# Fitting a nanobody to the helical face of a PIN domain

This site posed a problem of mixed chemistry: its helices placed charged side chains and a histidine right beside exposed hydrophobic ones. A binder had to cover the nonpolar surface without burying polar groups unpartnered or bringing like charges together. The target was a PIN domain-containing protein from the PVC group of bacteria, and the binder was a nanobody (VHH).

Target sequence: MKIGLDTSVVVRLICGEPRELAESALHLMMRLKEQSGRAIVSDLVVAESYYALQHHYGVSKADALAALKSLFDWEAVECLGEASKILALARLARANPGFVDRVIHQQYLIGGADEVATFEKSAKSLSHIKLVE

Starting nanobody: QVQLVESGGGLAKPGGSLRLSCVATGTVDNVMFMGWYRQAPGKDRELVAEILSSGRKYYADSVKGRFTISRDDAKNAVYLQMSDLKSEDTAVYYCNIVSRGNGLVRGFINEYWGQGTRVTVSS

Here is the predicted structure of the unmutated complex.
């Protein structure tokens, strides 16, 4: 059985608040694992969770990235995209381009784009960049 | 280091009763669930009953109506009152406590397991 997690479930798993909702979210995950099921999290939910943790829960960028990475370290959780691979990069909290920009870039390349157009000169460190001048 | 100590197992006749107890030998912060699992010879471990910190309870269908789980938060203890025992209830019973850990680098949960207490139901 495969269940998609929306942002509300992901942030409860990470934040643990409010306690009753966090308990319900964790209970769902443990029963799913016992039944050899999978939880699927899309790149859109990862990105939304990343911003929600920082802007609504006051979590630092580094801690938000570490928490989201921890989510995908659990065997029962699969990424429906590229975000989990990007989360595995070292020193991501200080990276330029940052996390979401890297996920967007990777999504375009996997989706068949030959190049990714951007105004951001810092993106030169990524492959297949077309700077728009 | 936290250890879970089960007690109250033993021999019972069909229709009898036993009360299992599990006490943590330390402080367990941020407890989310407490529960009982069992493993019969040659079978996989299965959930018997669990109680959430909110007080919500869950039971396996095979024990519903016969077993009652309860907890004492002051003692970090969980109990299983077993009534109307059947031979199918024969197993090693394990207590389990799930707590929320740091969640950032060290994962979301900590699981603690007891070493088990044997329950034998025979005529």
């Amino acid at each position: 059985m495969k269940i998609g997690l929306d942002t509300s479930v992901v942030v409860r798993l990470i934040c643990g608040e409010p306690r009753e909702l966090a308990e319900s979210a964790l209970h769902l995950m443990m029963r799913l694992k016992e039944q050899s099921g999978r939880a699927i999290v899309s790149d859109l939910v990862v990105a939304e969770s990343y911003y929600a943790l920082q802007h609504h829960y006051g979590v630092s960028k580094a801690d938000a990235l570490a928490a989201l990475k921890s989510l995908f370290d659990w065997e029962a959780v699969e990424c429906l995209g590229e975000a989990s691979k990007i989360l595995a990069l070292a020193r991501l909290a200080r990276a330029n381009p940052g996390f979401v920009d890297r996920v967007i870039h990777q999504q375009y390349l996997i989706g068949g784009a030959d190049e990714v157009a951007t105004f951001e000169k810092s993106a030169k460190s990524l492959s297949h960049i077309k700077l728009v001048e | 280091q936290v250890q879970l100590v089960e007690s109250g197992g033993g021999l019972a006749k069909p229709g009898g009763s036993l009360r299992l107890s599990c006490v943590a030998t330390g402080t367990v912060d941020n407890v989310m669930f407490m529960g009982w699992y069992r493993q019969a010879p040659g079978k996989d471990r299965e959930l018997v009953a669990e109680i959430l910190s909110s007080g919500r309870k869950y039971y396996a269908d095979s024990v519903k109506g016969r077993f009652t789980i309860s907890r004492d938060d002051a003692k970090n203890a969980v109990y299983l009152q077993m009534s109307d025992l059947k031979s199918e209830d024969t197993a090693v019973y394990y207590c389990n406590i799930v707590s929320r850990g740091n969640g950032l680098v060290r994962g979301f949960i900590n699981e603690y397991w007891g070493q088990g207490t044997r329950v034998t139901v025979s005529s």

All structures and outcomes were computed, not measured, with each edit judged from a predicted interface. Residues are numbered sequentially along each chain, not by an antibody scheme. Every edit was made in the binder, and each mutant was compared with the parent sequence, meaning the best design up to that point.

## 1. p.Val98Arg

Val98, in the binder's CDR3 loop, only grazed target Leu26 and Met30. With arginine there, the mutant ranked worse and was dropped.

No reliable binding pose emerged, so the new contacts were unknown. A long cation may have fitted poorly beside these hydrophobic residues, particularly with target Arg31 nearby.

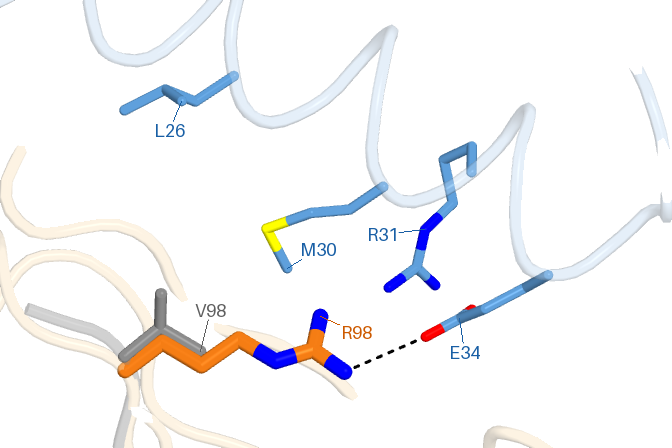
The p.Val98Arg site, with the old side chain in gray, the new one in orange and target Leu26, Met30, Arg31 and Glu34 in blue. Throughout, dashed lines are the polar contacts of just the one model drawn; the text goes by what most predictions agree on, which may be fewer bonds.

## 2. p.Phe33Ile/p.Tyr58Asn/p.Asn102Gly

Phe33 in CDR1 lay across target Glu23, Leu26, His27 and Met30, and Tyr58 in CDR2 rested against His27. Asn102 in CDR3 had no consistent partner. The combination was predicted to be harmless but offered no gain, so the parent sequence stayed.

Ile33 retained Leu26 and His27, Asn58 only brushed His27, and binder Ser54 lost its backbone hydrogen bond to Glu23. Neither aromatic ring appeared essential, perhaps because isoleucine preserved enough hydrophobic cover.

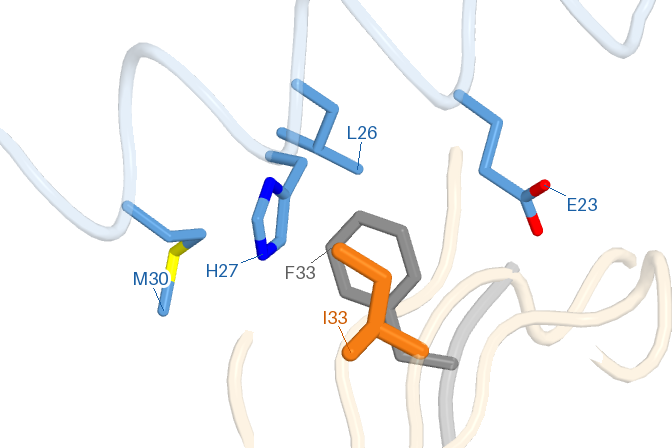
The p.Phe33Ile edit beside target Glu23, Leu26, His27 and Met30.

## 3. p.Tyr58Lys

Lysine replaced the CDR2 tyrosine that leaned on target His27. The modelled interface deteriorated, and the edit was not kept.

The nanobody could not be placed with confidence. Since asparagine had been tolerated here, albeit with other edits, the added positive charge was a likelier cause than the missing ring. It may have been unwelcome near target His27 and Arg31.

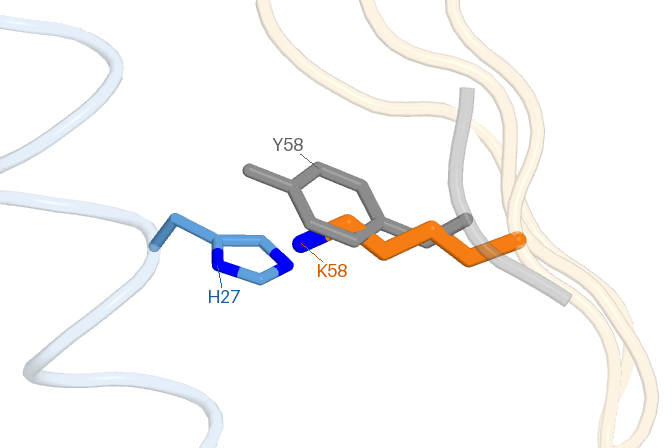
The p.Tyr58Lys edit next to target His27.

## 4. p.Met32Gly/p.Phe33Val/p.Ser53Lys

In CDR1, Met32 and Phe33 both covered target Glu23 and Leu26, with Phe33 extending to His27 and Met30. Ser53 in CDR2 hydrogen-bonded to target Arg19 and Glu23. Together the edits were predicted to be harmful, and they were discarded.

The pose was too uncertain to interpret. Shrinking two adjacent hydrophobic residues probably removed packing, and lysine might have repelled Arg19, but the effects could not be separated.

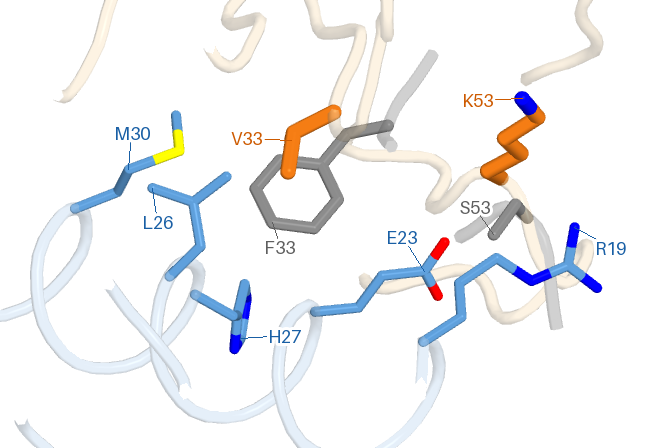
The p.Phe33Val/p.Ser53Lys edits with target Arg19, Glu23, Leu26, His27 and Met30.

## 5. p.Val31Ile/p.Phe108Glu/p.Ile109Val

Val31 in CDR1 hydrogen-bonded to target Arg19 through its backbone. In CDR3, Phe108 sat against target Leu13, Ile14 and Leu71, and Ile109 against Leu26. Predicted binding was essentially unchanged, and the parent sequence was retained.

Ile31 kept the backbone bond, and Val109 reached target Trp74 as well as Leu26. Glu108 found no stable partner, and binder Ser54 lost its backbone bond to Glu23. The Phe108 contacts thus seemed dispensable, unless the other edits compensated for them.

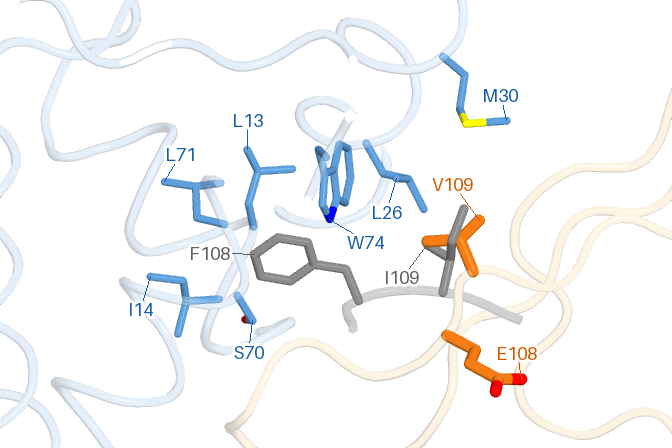
The p.Phe108Glu/p.Ile109Val edits among target residues including Leu13, Ile14, Leu26, Leu71 and Trp74.

## 6. p.Ser53His

The small CDR2 residue Ser53 formed hydrogen bonds with target Arg19 and Glu23. The histidine mutant ranked about level with the parent sequence and was not adopted.

His53 hydrogen-bonded to Arg19 and also lay against it, while the Glu23 bond disappeared. The extra packing may have offset that loss.

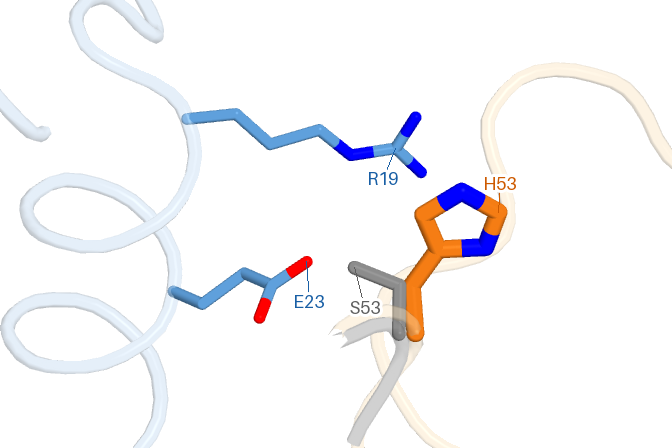
The p.Ser53His edit with target Arg19 and Glu23.

## 7. p.Val31Met

Methionine replaced Val31, whose link to target Arg19 ran through the CDR1 backbone. The modelled interface neither improved nor deteriorated, so valine stayed.

Met31 made the same bond. Elsewhere, binder Leu104 gained target Cys15, and binder Met32 lost Leu26. A main-chain interaction would explain why valine, isoleucine and methionine all served here.

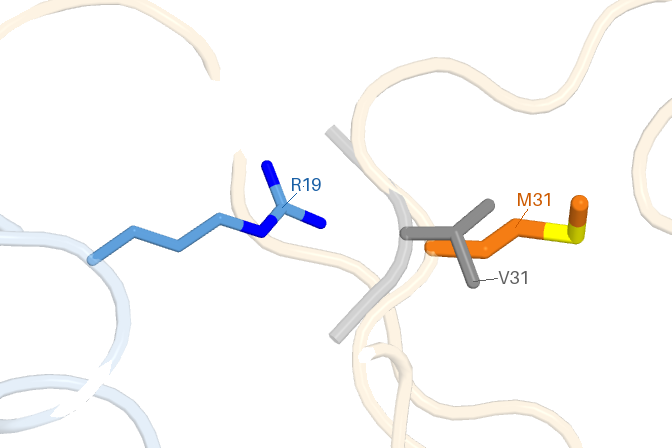
The p.Val31Met edit beside target Arg19.

## 8. p.Glu50Asp

Glu50 in CDR2 made a hydrogen bond to target His27 and a salt bridge with Arg31. Shortening it by one methylene was predicted to be helpful, and this mutant became the parent sequence.

Asp50 kept the His27 bond but gave up the salt bridge. Binder Leu52 shifted from target Glu23 to His27, binder Ser54 lost its backbone bond to Glu23, and binder Phe108 left Leu71. The shorter, less flexible acid may have let CDR2 settle more snugly around His27, outweighing the lost contacts.

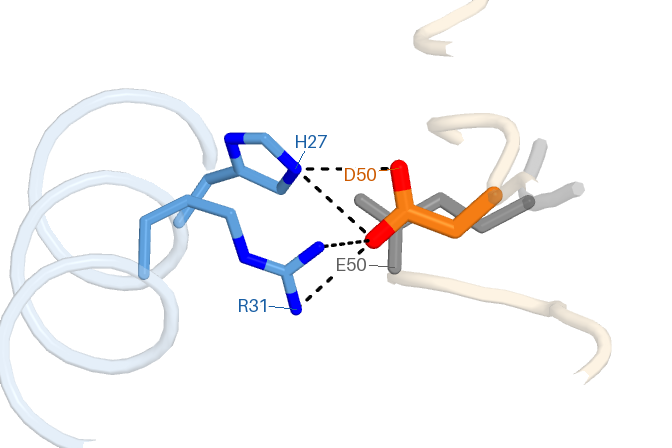
The p.Glu50Asp edit with target His27 and Arg31.

## 9. p.Phe33Arg/p.Leu104Tyr/p.Glu111Phe

In the new parent sequence, Phe33 covered target Leu26, His27 and Met30. In CDR3, Leu104 met target Val59, and Glu111 lightly touched Met30. Predicted binding was greatly reduced, and the edits were rejected.

No dependable pose was obtained. Arg33 was a plausible culprit, since it put charge where hydrophobic phenylalanine and isoleucine had been accepted, but either new aromatic residue could also have interfered.

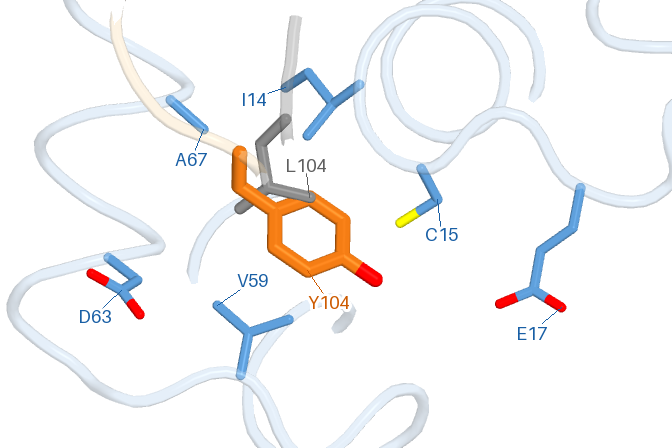
The p.Leu104Tyr edit among target residues including Ile14, Cys15, Val59 and Ala67.

## 10. p.Gly107Pro

Gly107 in CDR3 had no lasting contact with the target. Proline was predicted to be harmless, with no advantage that would displace the parent sequence.

Pro107 likewise found no regular partner, although binder Ile109 gained target Met30. The loop apparently accommodated a more restricted backbone here.

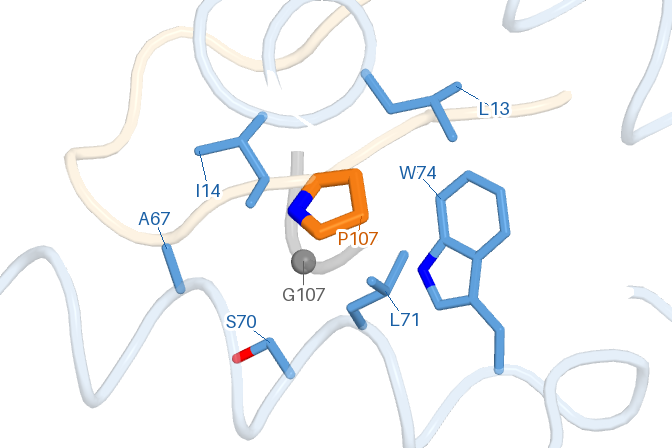
The p.Gly107Pro edit near target Leu13, Ile14, Ala67, Ser70, Leu71 and Trp74, with the old binder laid onto the new pose.

## 11. p.Leu52Ile

Leu52 in CDR2, which rested on target His27, was exchanged for its isomer. The mutant ranked far worse, and leucine was retained.

Ile52 lost His27 and merely skimmed Glu23, while binder Val98 gained target Met30. Isoleucine branches closer to the backbone, which probably kept it from covering the histidine as leucine had. Shape seemed to matter more than hydrophobicity alone.

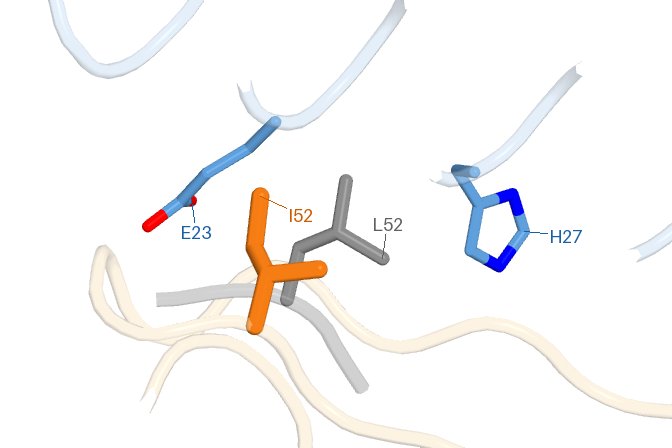
The p.Leu52Ile edit beside target Glu23 and His27.

## 12. p.Asp50Asn

Asp50, the CDR2 hydrogen-bond partner of target His27, became a neutral amide of similar size. The modelled interface deteriorated sharply, so aspartate stayed.

Asn50 made only marginal contact with His27. New packing of binder Leu52 on Glu23, and of binder Phe108 on Leu71 and Trp74, did not compensate. Both acids had held the histidine, which suggested that the bond depended on a carboxylate, perhaps also favored by nearby target Arg31.

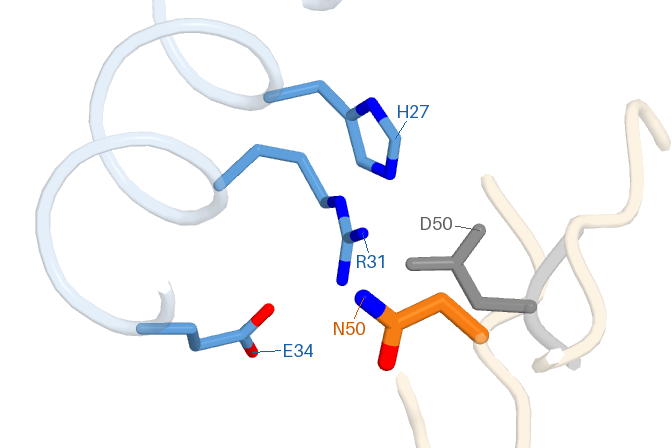
The p.Asp50Asn edit with target His27, Arg31 and Glu34.

## 13. p.Asp50Glu/p.Leu104His/p.Arg106Pro

Asp50 bonded to target His27, while the CDR3 residues Leu104 and Arg106 lay against target Val59 and Trp74, respectively. Predicted binding was reduced, and none of the edits was carried forward.

Glu50 held His27 and recovered the Arg31 salt bridge, and binder Ser54 again hydrogen-bonded to Glu23. His104 kept Val59, and Pro106 met target Leu13, Ile14 and Leu71. These gains did not explain the decline. Reversing the earlier aspartate edit probably contributed, though the CDR3 edits were not tested alone.

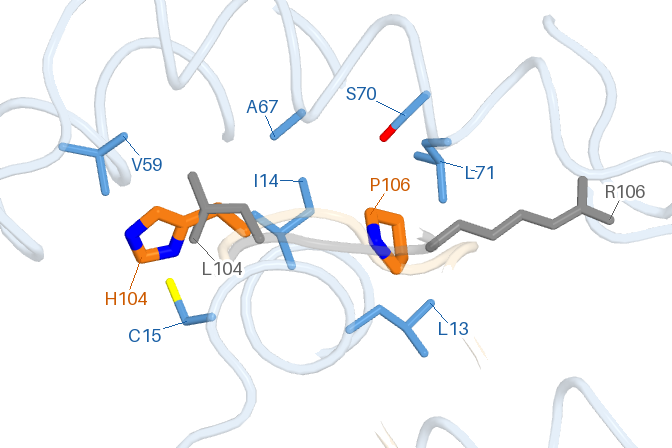
The p.Leu104His/p.Arg106Pro edits among target residues including Leu13, Ile14, Val59 and Leu71.

## 14. p.Leu52Tyr

Tyrosine took the place of the CDR2 leucine covering target His27. The edit was predicted to be harmful and was set aside.

Tyr52 contacted Glu23 and His27 and hydrogen-bonded to the latter. Binder Val98 gained target Leu26, and binder Glu111 formed a salt bridge with target Lys33. The contacts alone did not account for the result, but together with the isoleucine mutant it suggested a space closely matched to leucine.

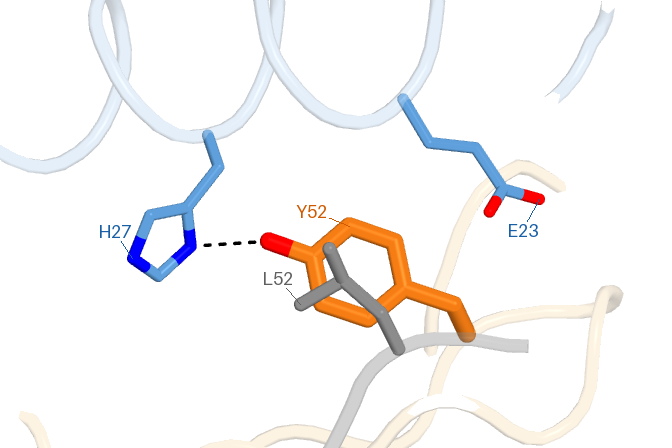
The p.Leu52Tyr edit next to target Glu23 and His27.

## 15. p.Asn30Asp/p.Ser53Asn/p.Ser54Asp

Asn30 in CDR1 grazed target Arg19. In CDR2, Ser53 hydrogen-bonded to Arg19 and Glu23, and Ser54 brushed target Glu20 and Glu23. This mutant ranked much worse and was abandoned.

Asp30 gained a salt bridge with Arg19, but Asn53 lost the serine's bonds and Asp54 scarcely reached Glu23. Binder Arg100 also lost its bond to the backbone of target Leu13. Repulsion between Asp54 and the two glutamates was plausible, as was a cost from the missing hydrogen bonds, but no edit could be singled out.

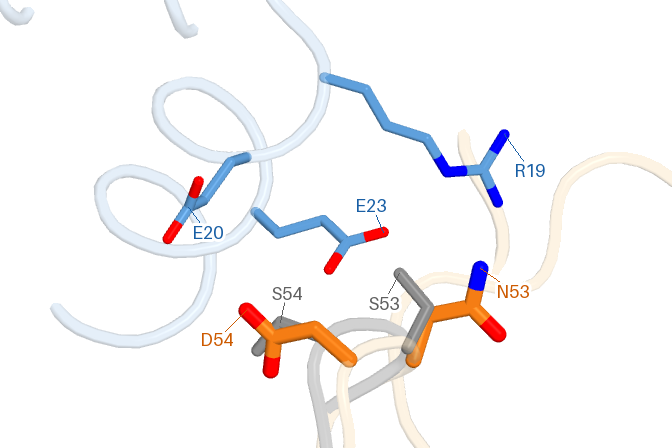
The p.Ser53Asn/p.Ser54Asp edits with target Arg19, Glu20 and Glu23.

## 16. p.Gly101Pro/p.Arg106Gly/p.Gly107Pro

Of these CDR3 residues, only Arg106 consistently touched the target, at Trp74. The modelled interface improved greatly, and the mutant became the parent sequence.

Gly106 formed a backbone hydrogen bond to target Ser70, while neither proline made a persistent contact. Binder Met32, Leu52 and Arg100 gained packing against target Arg19, Glu23 and Leu26, respectively. The prolines may have stiffened the loop in a suitable shape while glycine permitted a close backbone approach. Because p.Gly107Pro alone had been neutral, the gain apparently required at least one of the other edits.

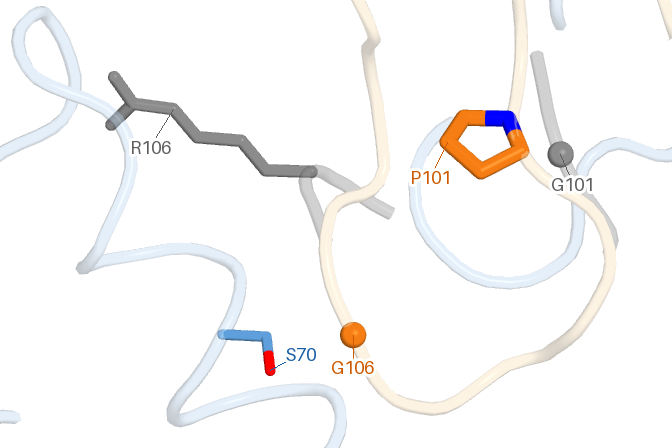
The p.Gly101Pro/p.Arg106Gly edits with target Ser70, the old binder laid onto the new pose.

## The best design and what the predictions favored

The best design carried p.Glu50Asp/p.Gly101Pro/p.Arg106Gly/p.Gly107Pro. It ranked far better than the starting nanobody, and its interface was predicted with confidence.

Final sequence: QVQLVESGGGLAKPGGSLRLSCVATGTVDNVMFMGWYRQAPGKDRELVADILSSGRKYYADSVKGRFTISRDDAKNAVYLQMSDLKSEDTAVYYCNIVSRPNGLVGPFINEYWGQGTRVTVSS

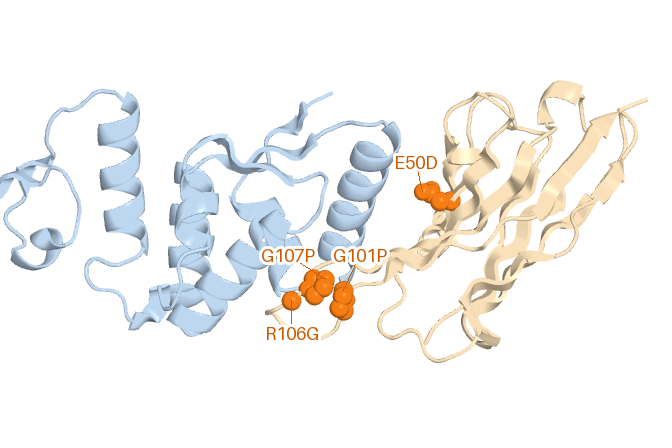
The whole final complex, with the target in pale blue, the binder in pale orange and side chains that differ from the start as orange spheres.

The clearest preferences centered on target His27. The predictions favored a short acid at binder position 50 to hydrogen-bond with it and leucine at 52 to cover it. Alongside these, hydrophobic binder residues 32 and 33 covered the helix from Arg19 to Met30, and position 53 accepted serine or histidine as a hydrogen-bond partner. Position 31 acted through its backbone and tolerated each hydrophobic side chain tried.

In CDR3, the predictions favored Pro101, Gly106 and Pro107 as a set. In that loop Arg100, which was never edited, bonded to the backbone of target Leu13 and Ile14. Binder Leu104, Phe108 and Ile109 covered a nonpolar surface including Ile14, Val59, Leu71 and Trp74, although Phe108 had seemed replaceable in the starting design.

The predictions disfavored asparagine at binder position 50, isoleucine or tyrosine at 52, lysine at 58 and arginine at 98. With less certainty, because the edits came in groups, they also argued against shrinking 32 and 33 together, placing a cation at 33 or 53, or bringing an acid at 54 toward the target's glutamates.